User: The target is the regulatory protein SoxS from Alphaproteobacteria. What is its binding site like?

Target sequence: MSRPVLSALLLLVLSGLPGRPAPALELVMVEQAGCPWCARWDAEVGPEYPLTAEGRAAPLRRIDLHAPLPEDLILDSRPRLTPTFILVDDAGRELGRIEGYPGEDFFWGLLGILLDRAEPERDGQD

Starting 64-residue minibinder: RRARLTEESYEEALETVDEMMEEIAADGDDDNEEARQRQEQMRLELKQLYEQYWRKQLRRERRD

In silico complex, binder last:
């Protein structure tokens, strides 16, 4: 008489991709009430921004020029005009900035430069 | 990448910078020299981006 003991099958649930931690980037937009060029960015770029690869990589965070700087931000200098766009990493440290809004096409161009610097080229195939 | 830079968009960007700097100068807190330096820096950044864009476009055209 044999009693086979069924070995418990160890179920390793391989979470598909633990090796894909995207660094949390944010694009900090410094704005203020009555800023005409802030309103222009909101009209021309704002609705599209979260739908783009750039906007998903660096979600928008709005702060007011005249409010105290949030303590989680480590900026190279205090912003002095609006709009100012500051790319920060997951520690809140400034990686680069765009001071002003030069229109839609040049905004995307300048942002692309900042993002290229922040994202190493390890996923060059798409 | 969403950047599509043309001579027309470059001229528009320069006009936008000039309009923004007029607003900053009217604020009354900065002197004219600081506002002028900031305007010149922004214009230089736009020029550099425009030149880099056309360098990339010429390299892409060589693939054809």
């Amino acid at each position: 008489m044999s009693r086979p003991v069924l070995s418990a099958l160890l179920l390793l649930v391989l979470s598909g991709l633990p090796g894909r931690p995207a660094p949390a980037l944010e694009l900090v937009m410094v704005e203020q009430a009555g800023c005409p060029w802030c309103a222009r960015w909101d009209a021309e770029v704002g609705p599209e921004y979260p739908l783009t690869a750039e906007g998903r990589a660096a979600p928008l965070r709005r702060i007011d020029l005249h409010a105290p700087l949030p303590e989680d931000l480590i900026l190279d200098s205090r912003p002095r005009l609006t709009p100012t766009f500051i790319l920060v990493d997951d520690a809140g440290r400034e990686l680069g900035r765009i001071e002003g809004y030069p229109g839609e096409d040049f905004f995307w161009g300048l942002l692309g430069i900042l993002l290229d610097r922040a994202e190493p080229e390890r996923d060059g195939q798409d | 990448r969403r950047a599509r830079l043309t001579e027309e968009s470059y001229e528009e960007a320069l006009e936008t910078v000039d309009e923004m700097m007029e607003e900053i100068a009217a604020d009354g807190d900065d002197d004219n020299e600081e506002a002028r330096q900031r305007q010149e820096q922004m214009r230089l950044e736009l020029k550099q981006l425009y030149e880099q864009y056309w360098r990339k476009q010429l390299r892409r055209e060589r693939r054809d």

Reply: The site combines hydrophobic target residues, including Trp37, Leu81, Pro102, Phe106 and Trp108, with charged ones such as Arg80 and Glu99. All structures, and all judgments of whether a substitution helps binding, are computed rather than measured. Each trial alters the baseline, the best binder so far.

User: Binder Ala13, in helix 1, rests against target Pro102 and Phe106. Verdict on Ala13→Phe?

Reply: Strongly detrimental, by prediction. No reliable pose emerges, probably because the ring cannot fit where a methyl group sits. The starting design remains the baseline.

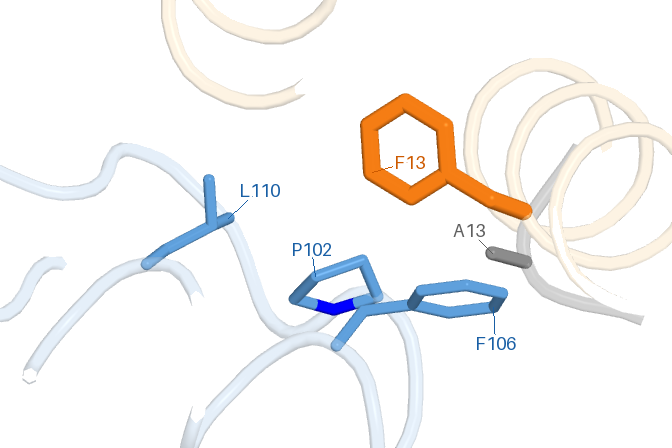
Ala13→Phe with target Pro102, Phe106 and Leu110, showing the old side chain in gray, the new in orange and target residues in blue. In every panel, a dashed line is a polar contact in that particular model; the text goes by what most predictions agree on, which may be fewer bonds.

User: Binder loop residue Leu5 touches target Asp105 and Phe106. What happens to binding with Leu5→Phe?

Reply: Predicted binding improves, making this the baseline. Phe5 keeps both partners, perhaps adding aromatic packing. The pose also shifts, and among other changes binder Glu12 and Asp27 gain salt bridges to target Arg40 and Arg80, respectively.

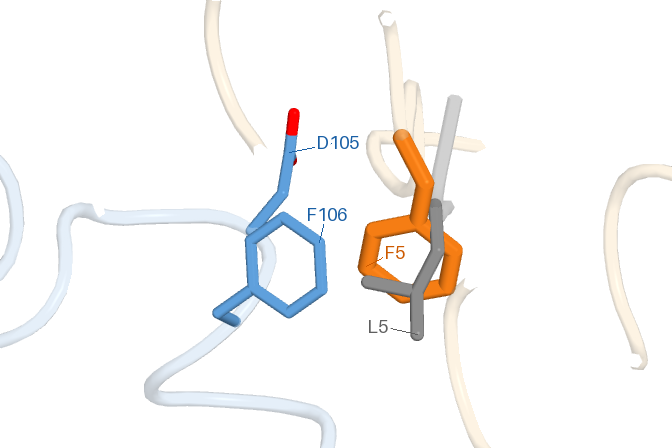
Leu5→Phe with target Asp105 and Phe106.

User: Binder Met20, in helix 1, contacts target Leu81 and Gly100. Any binding benefit from Met20→Gln?

Reply: None; it's a predicted liability, so Met20 stays. Glutamine hydrogen-bonds to the backbone of target Tyr101 but leaves Leu81, and binder Asp27 loses its salt bridge. Those losses may outweigh the gains.

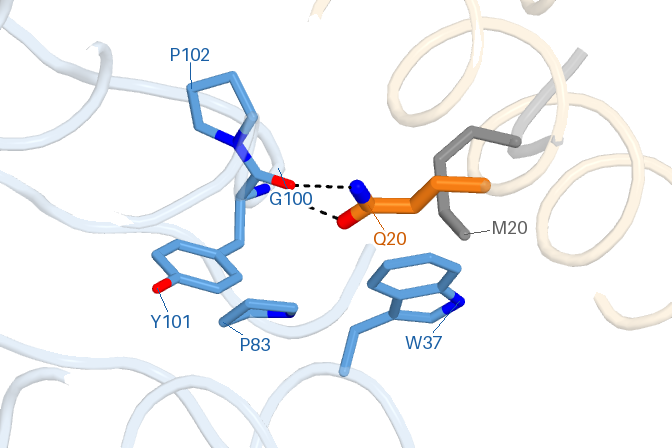
Met20→Gln with target Trp37, Gly100 and Tyr101, the old binder overlaid on the new pose.

User: Binder loop residue Arg4 makes a backbone hydrogen bond to target Asp105. Verdict on Arg4→His?

Reply: Detrimental in the model, and dropped. Histidine only grazes Asp105, suggesting that the lost bond, or arginine's positive charge, is useful there.

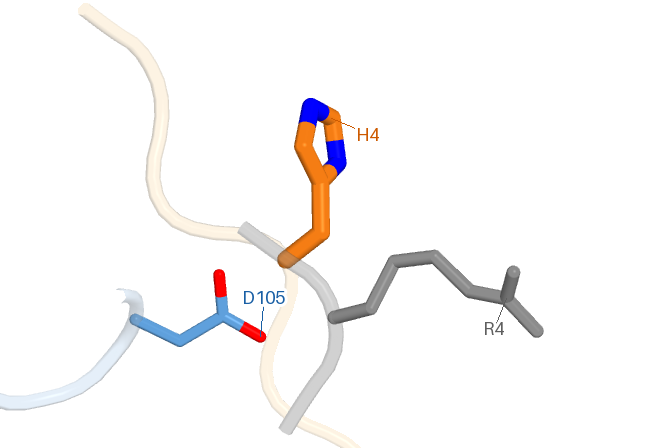
Arg4→His with target Asp105.

User: Binder loop residue Asp29 forms a salt bridge with target Arg80. What happens with Asp29→Tyr?

Reply: Predicted binding deteriorates sharply, so Asp29 stays. Tyrosine lies against Arg80 and bonds to its backbone, but that probably cannot replace the charge pairing. Binder Glu12 also loses its salt bridge.

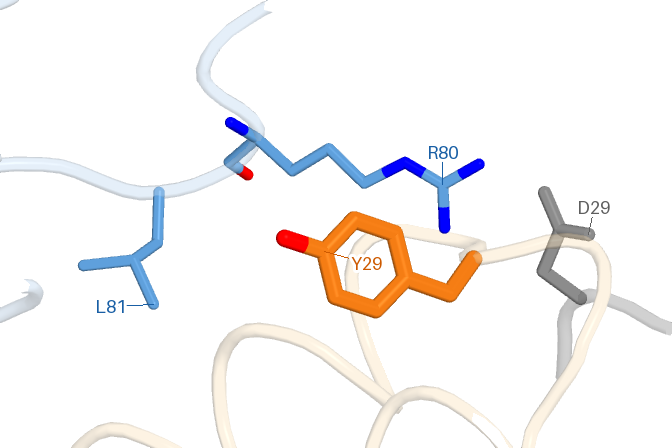
Asp29→Tyr with target Arg80 and Leu81, the old binder overlaid on the new pose.

User: Back to binder Met20, against target Leu81 and Gly100. Any benefit from Met20→Thr?

Reply: Yes, a predicted benefit, and Thr20 joins Phe5 in the baseline. Unlike glutamine, threonine keeps the Leu81 contact. Its short, branched side chain may fit this spot better than either longer one.

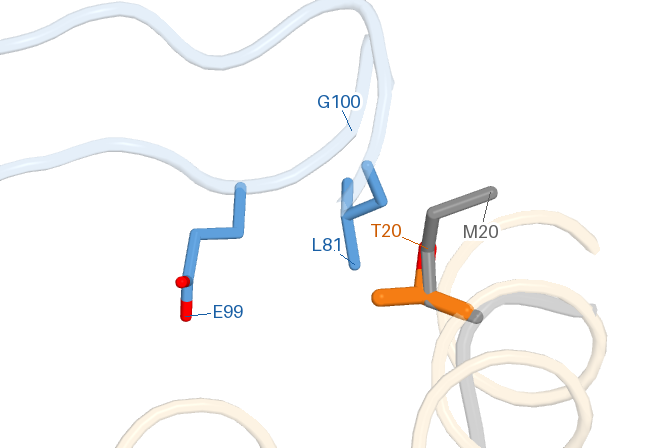
Met20→Thr with target Leu81, Glu99 and Gly100.

User: Binder Gln41, in helix 2, has no stable target contact. Verdict on Gln41→Arg?

Reply: Neutral, by prediction, and not adopted. Arginine finds no lasting partner either, which probably explains the indifference.

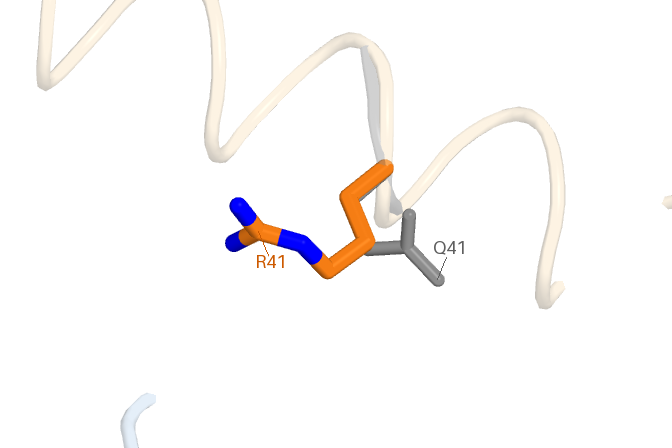
Gln41→Arg, with no target residue near enough to draw.

User: Binder Leu49, in helix 2, nestles among target Phe106, Gly109, Leu110 and Ile113. What happens with Leu49→Ala?

Reply: Binding is expected to deteriorate greatly, so Leu49 stays. The variant has no trustworthy pose; alanine is probably too small to cover this hydrophobic patch.

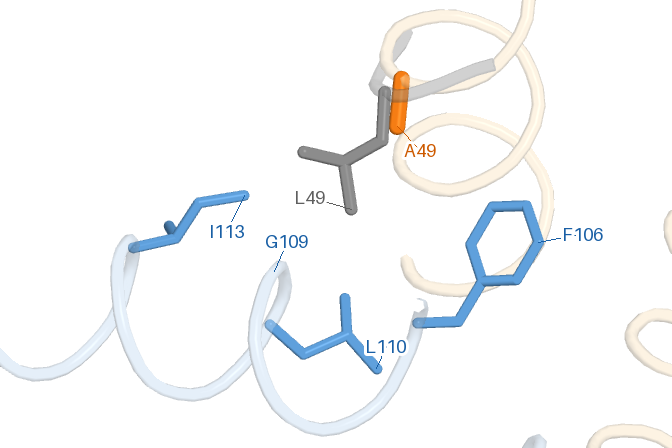
Leu49→Ala with target Phe106, Gly109, Leu110 and Ile113, the variant overlaid on the earlier pose.

User: Binder loop residue Ala3 just brushes target Asp105. Any benefit from Ala3→Leu?

Reply: Yes, a computed benefit, and Leu3 enters the baseline. It settles against target Asp105 and Trp108, probably burying surface that alanine cannot reach.

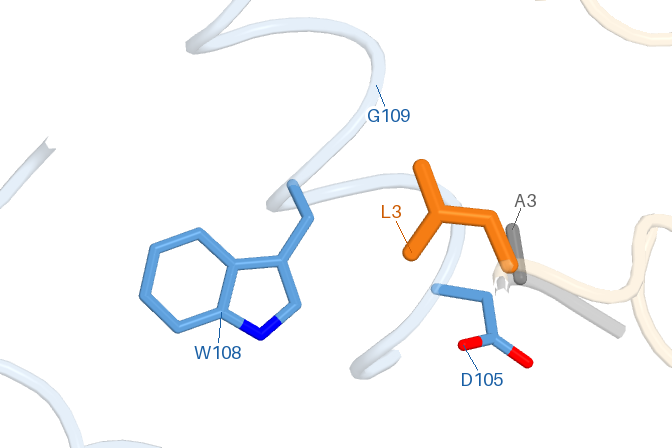
Ala3→Leu with target Asp105, Trp108 and Gly109.

User: Binder Arg38, in helix 2, pairs with target Glu99, hydrogen-bonds to Ser77 and lies against the like-charged Arg97. Verdict on Arg38→Ile?

Reply: Strongly detrimental in the model, and dropped. Isoleucine touches Glu99 but makes neither the salt bridge nor the hydrogen bond. These apparently matter more than relieving any repulsion from Arg97.

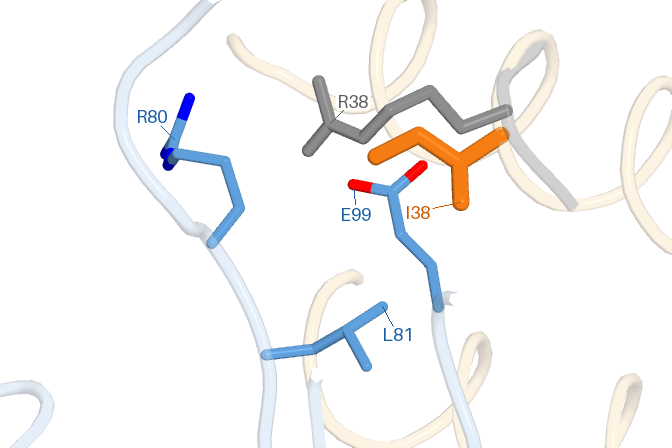
Arg38→Ile with target Arg80, Leu81 and Glu99, the old binder overlaid on the new pose.

User: Binder Glu19, in helix 1, hydrogen-bonds to target Trp37. What happens with Glu19→Tyr?

Reply: Predicted binding stays about level, and Glu19 remains. Tyrosine leans on Trp37, seemingly an even trade of hydrogen bonding for packing.

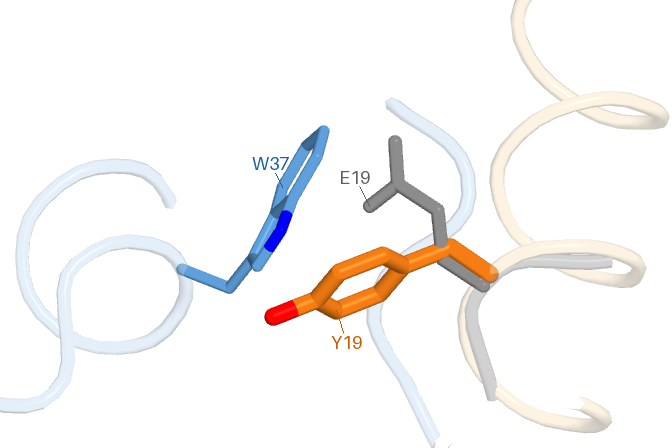
Glu19→Tyr with target Trp37.

User: Binder loop residue Asp31 makes a backbone hydrogen bond to target Arg80. Any benefit from Asp31→Phe?

Reply: No real benefit or harm is predicted, so the baseline holds. The ring rests on Arg80, perhaps offsetting the contacts that binder Asp29 and Asn32 lose with that residue.

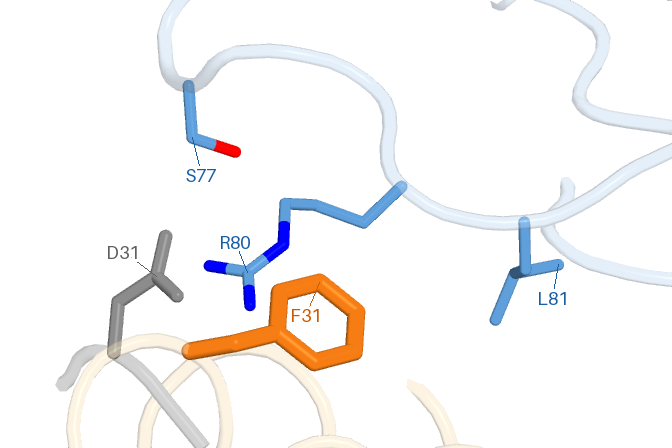
Asp31→Phe with target Ser77, Arg80 and Leu81.

User: Binder Asn32, in helix 2, hydrogen-bonds to target Arg80. Verdict on Asn32→Pro?

Reply: Severely detrimental, by prediction, and dropped. Proline makes no lasting target contact, and binder Arg38 and Gln39 lose hydrogen bonds too. Its rigid backbone may reposition the start of the helix.

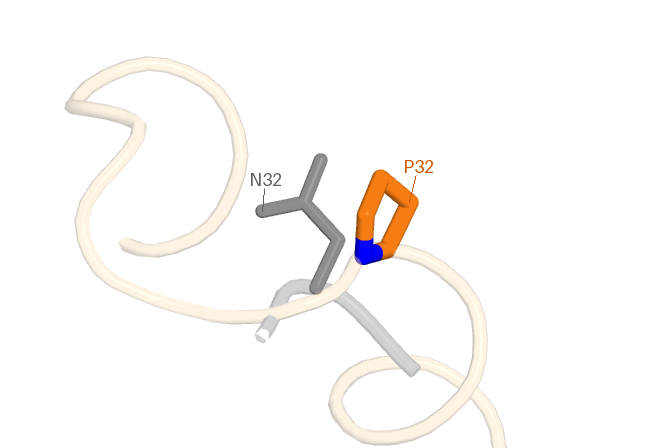
Asn32→Pro, the old binder overlaid on the new pose, with no target residue near enough to draw.

User: Binder Glu12, in helix 1, forms a salt bridge with target Arg40. What happens with Glu12→Ala?

Reply: Modelled binding stays roughly level, leaving the baseline unchanged. Alanine loses the contact, so this bridge seems to contribute little.

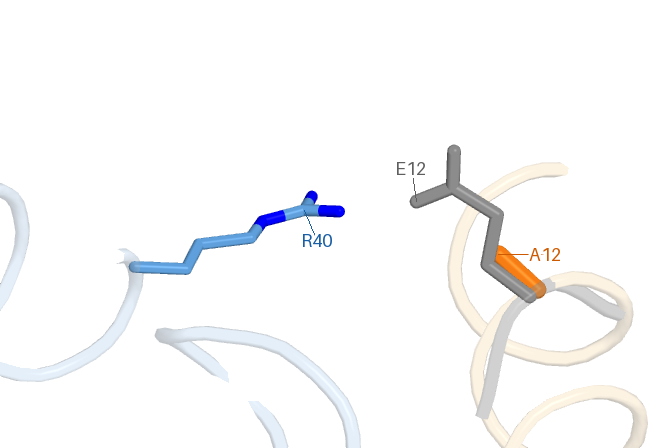
Glu12→Ala with target Arg40.

User: Binder Glu23, in helix 1, grazes target Leu81. Any benefit from Glu23→Lys?

Reply: Neither benefit nor harm to speak of is predicted, and Glu23 stays. Lysine only skims target Thr82, so the position is probably too peripheral for its charge to matter.

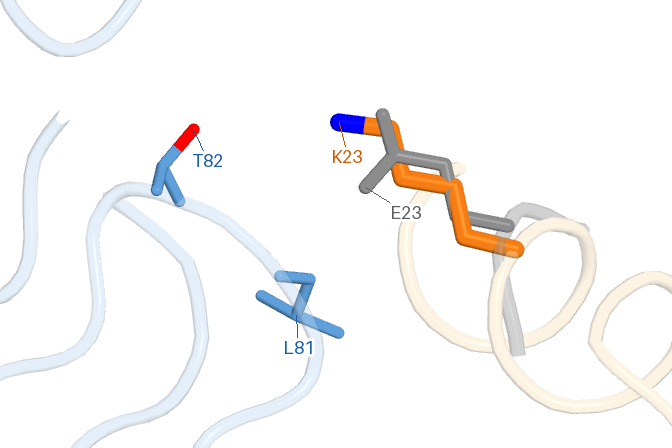
Glu23→Lys with target Leu81 and Thr82.

User: Binder Tyr50, in helix 2, sits against target Phe106. Verdict on Tyr50→Phe?

Reply: Strongly detrimental in the model, so Tyr50 stays. The ring still meets Phe106, while binder Asp29 and Glu45 lose packing against target Arg80 and Ile113, respectively. The contacts don't explain why removing a hydroxyl costs so much.

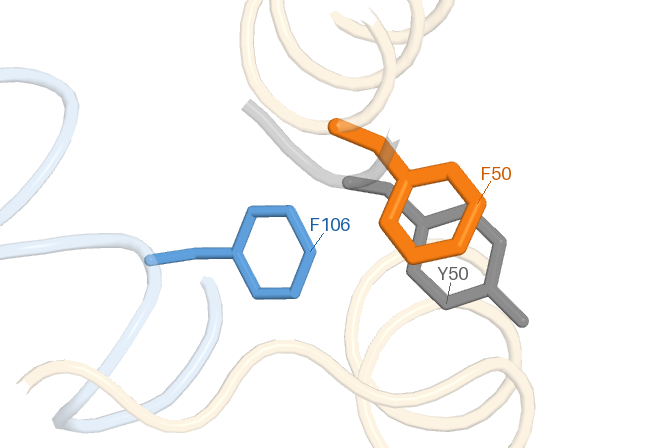
Tyr50→Phe with target Phe106.

User: Binder Ala35, in helix 2, lightly touches target Arg80 and Glu99. What happens with Ala35→Leu?

Reply: Predicted binding deteriorates, so Ala35 stays. Leucine presses against Arg80, but binder Ile24, Asp29 and Arg38 lose packing against target Leu81, Arg80 and Arg97, respectively. The added bulk may displace its neighbours.

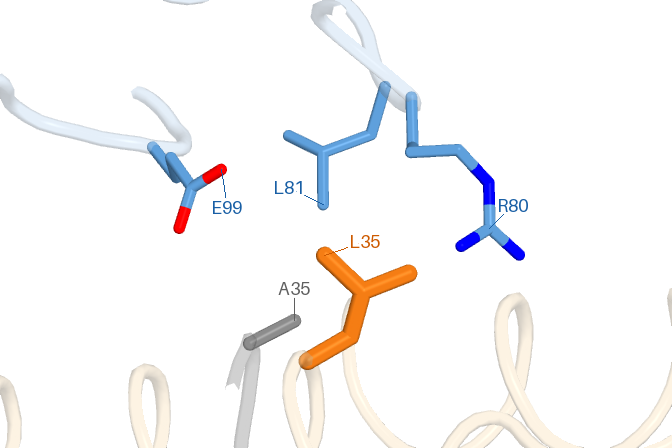
Ala35→Leu with target Arg80, Leu81 and Glu99.

User: Which design is best overall?

Reply: The one carrying Ala3→Leu, Leu5→Phe and Met20→Thr, which is predicted to bind far better than the start.

Its sequence: RRLRFTEESYEEALETVDETMEEIAADGDDDNEEARQRQEQMRLELKQLYEQYWRKQLRRERRD

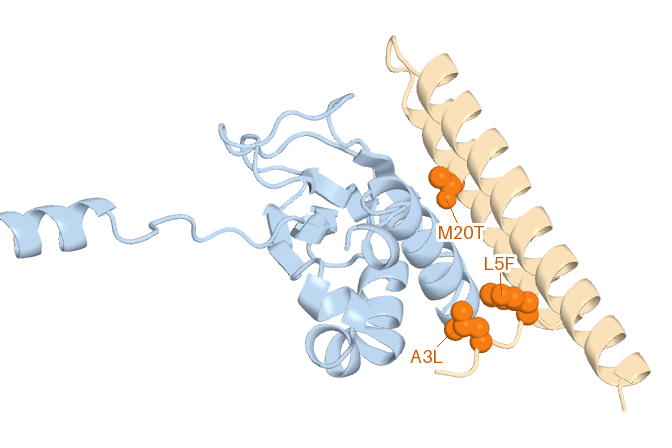
The final complex, with the target pale blue, the binder pale orange and the substituted side chains as orange spheres.

User: What does this target want from a binder?

Reply: The predictions favor hydrophobic cover around target Phe106 and Trp108. On the binder, that means leucine at 3, an aromatic ring at 5, a large aliphatic side chain at 49 and tyrosine at 50, with Tyr10 and Leu46 alongside. Binder position 13 does better small, and compact threonine at 20 suits target Leu81.

They also favor polar partners for target Arg80 and Glu99: on the binder, an acid at 29, a hydrogen-bonding residue at 32 and arginine at 38. Binder positions 12, 19, 23, 31 and 41 tolerate the substitutions tried, without gain.

In the binder, the predictions argue against bulk at 13 or 35, histidine at 4, glutamine at 20, proline at 32, trimming Leu49 or Tyr50, and trading the charges at 29 or 38 for hydrophobic side chains.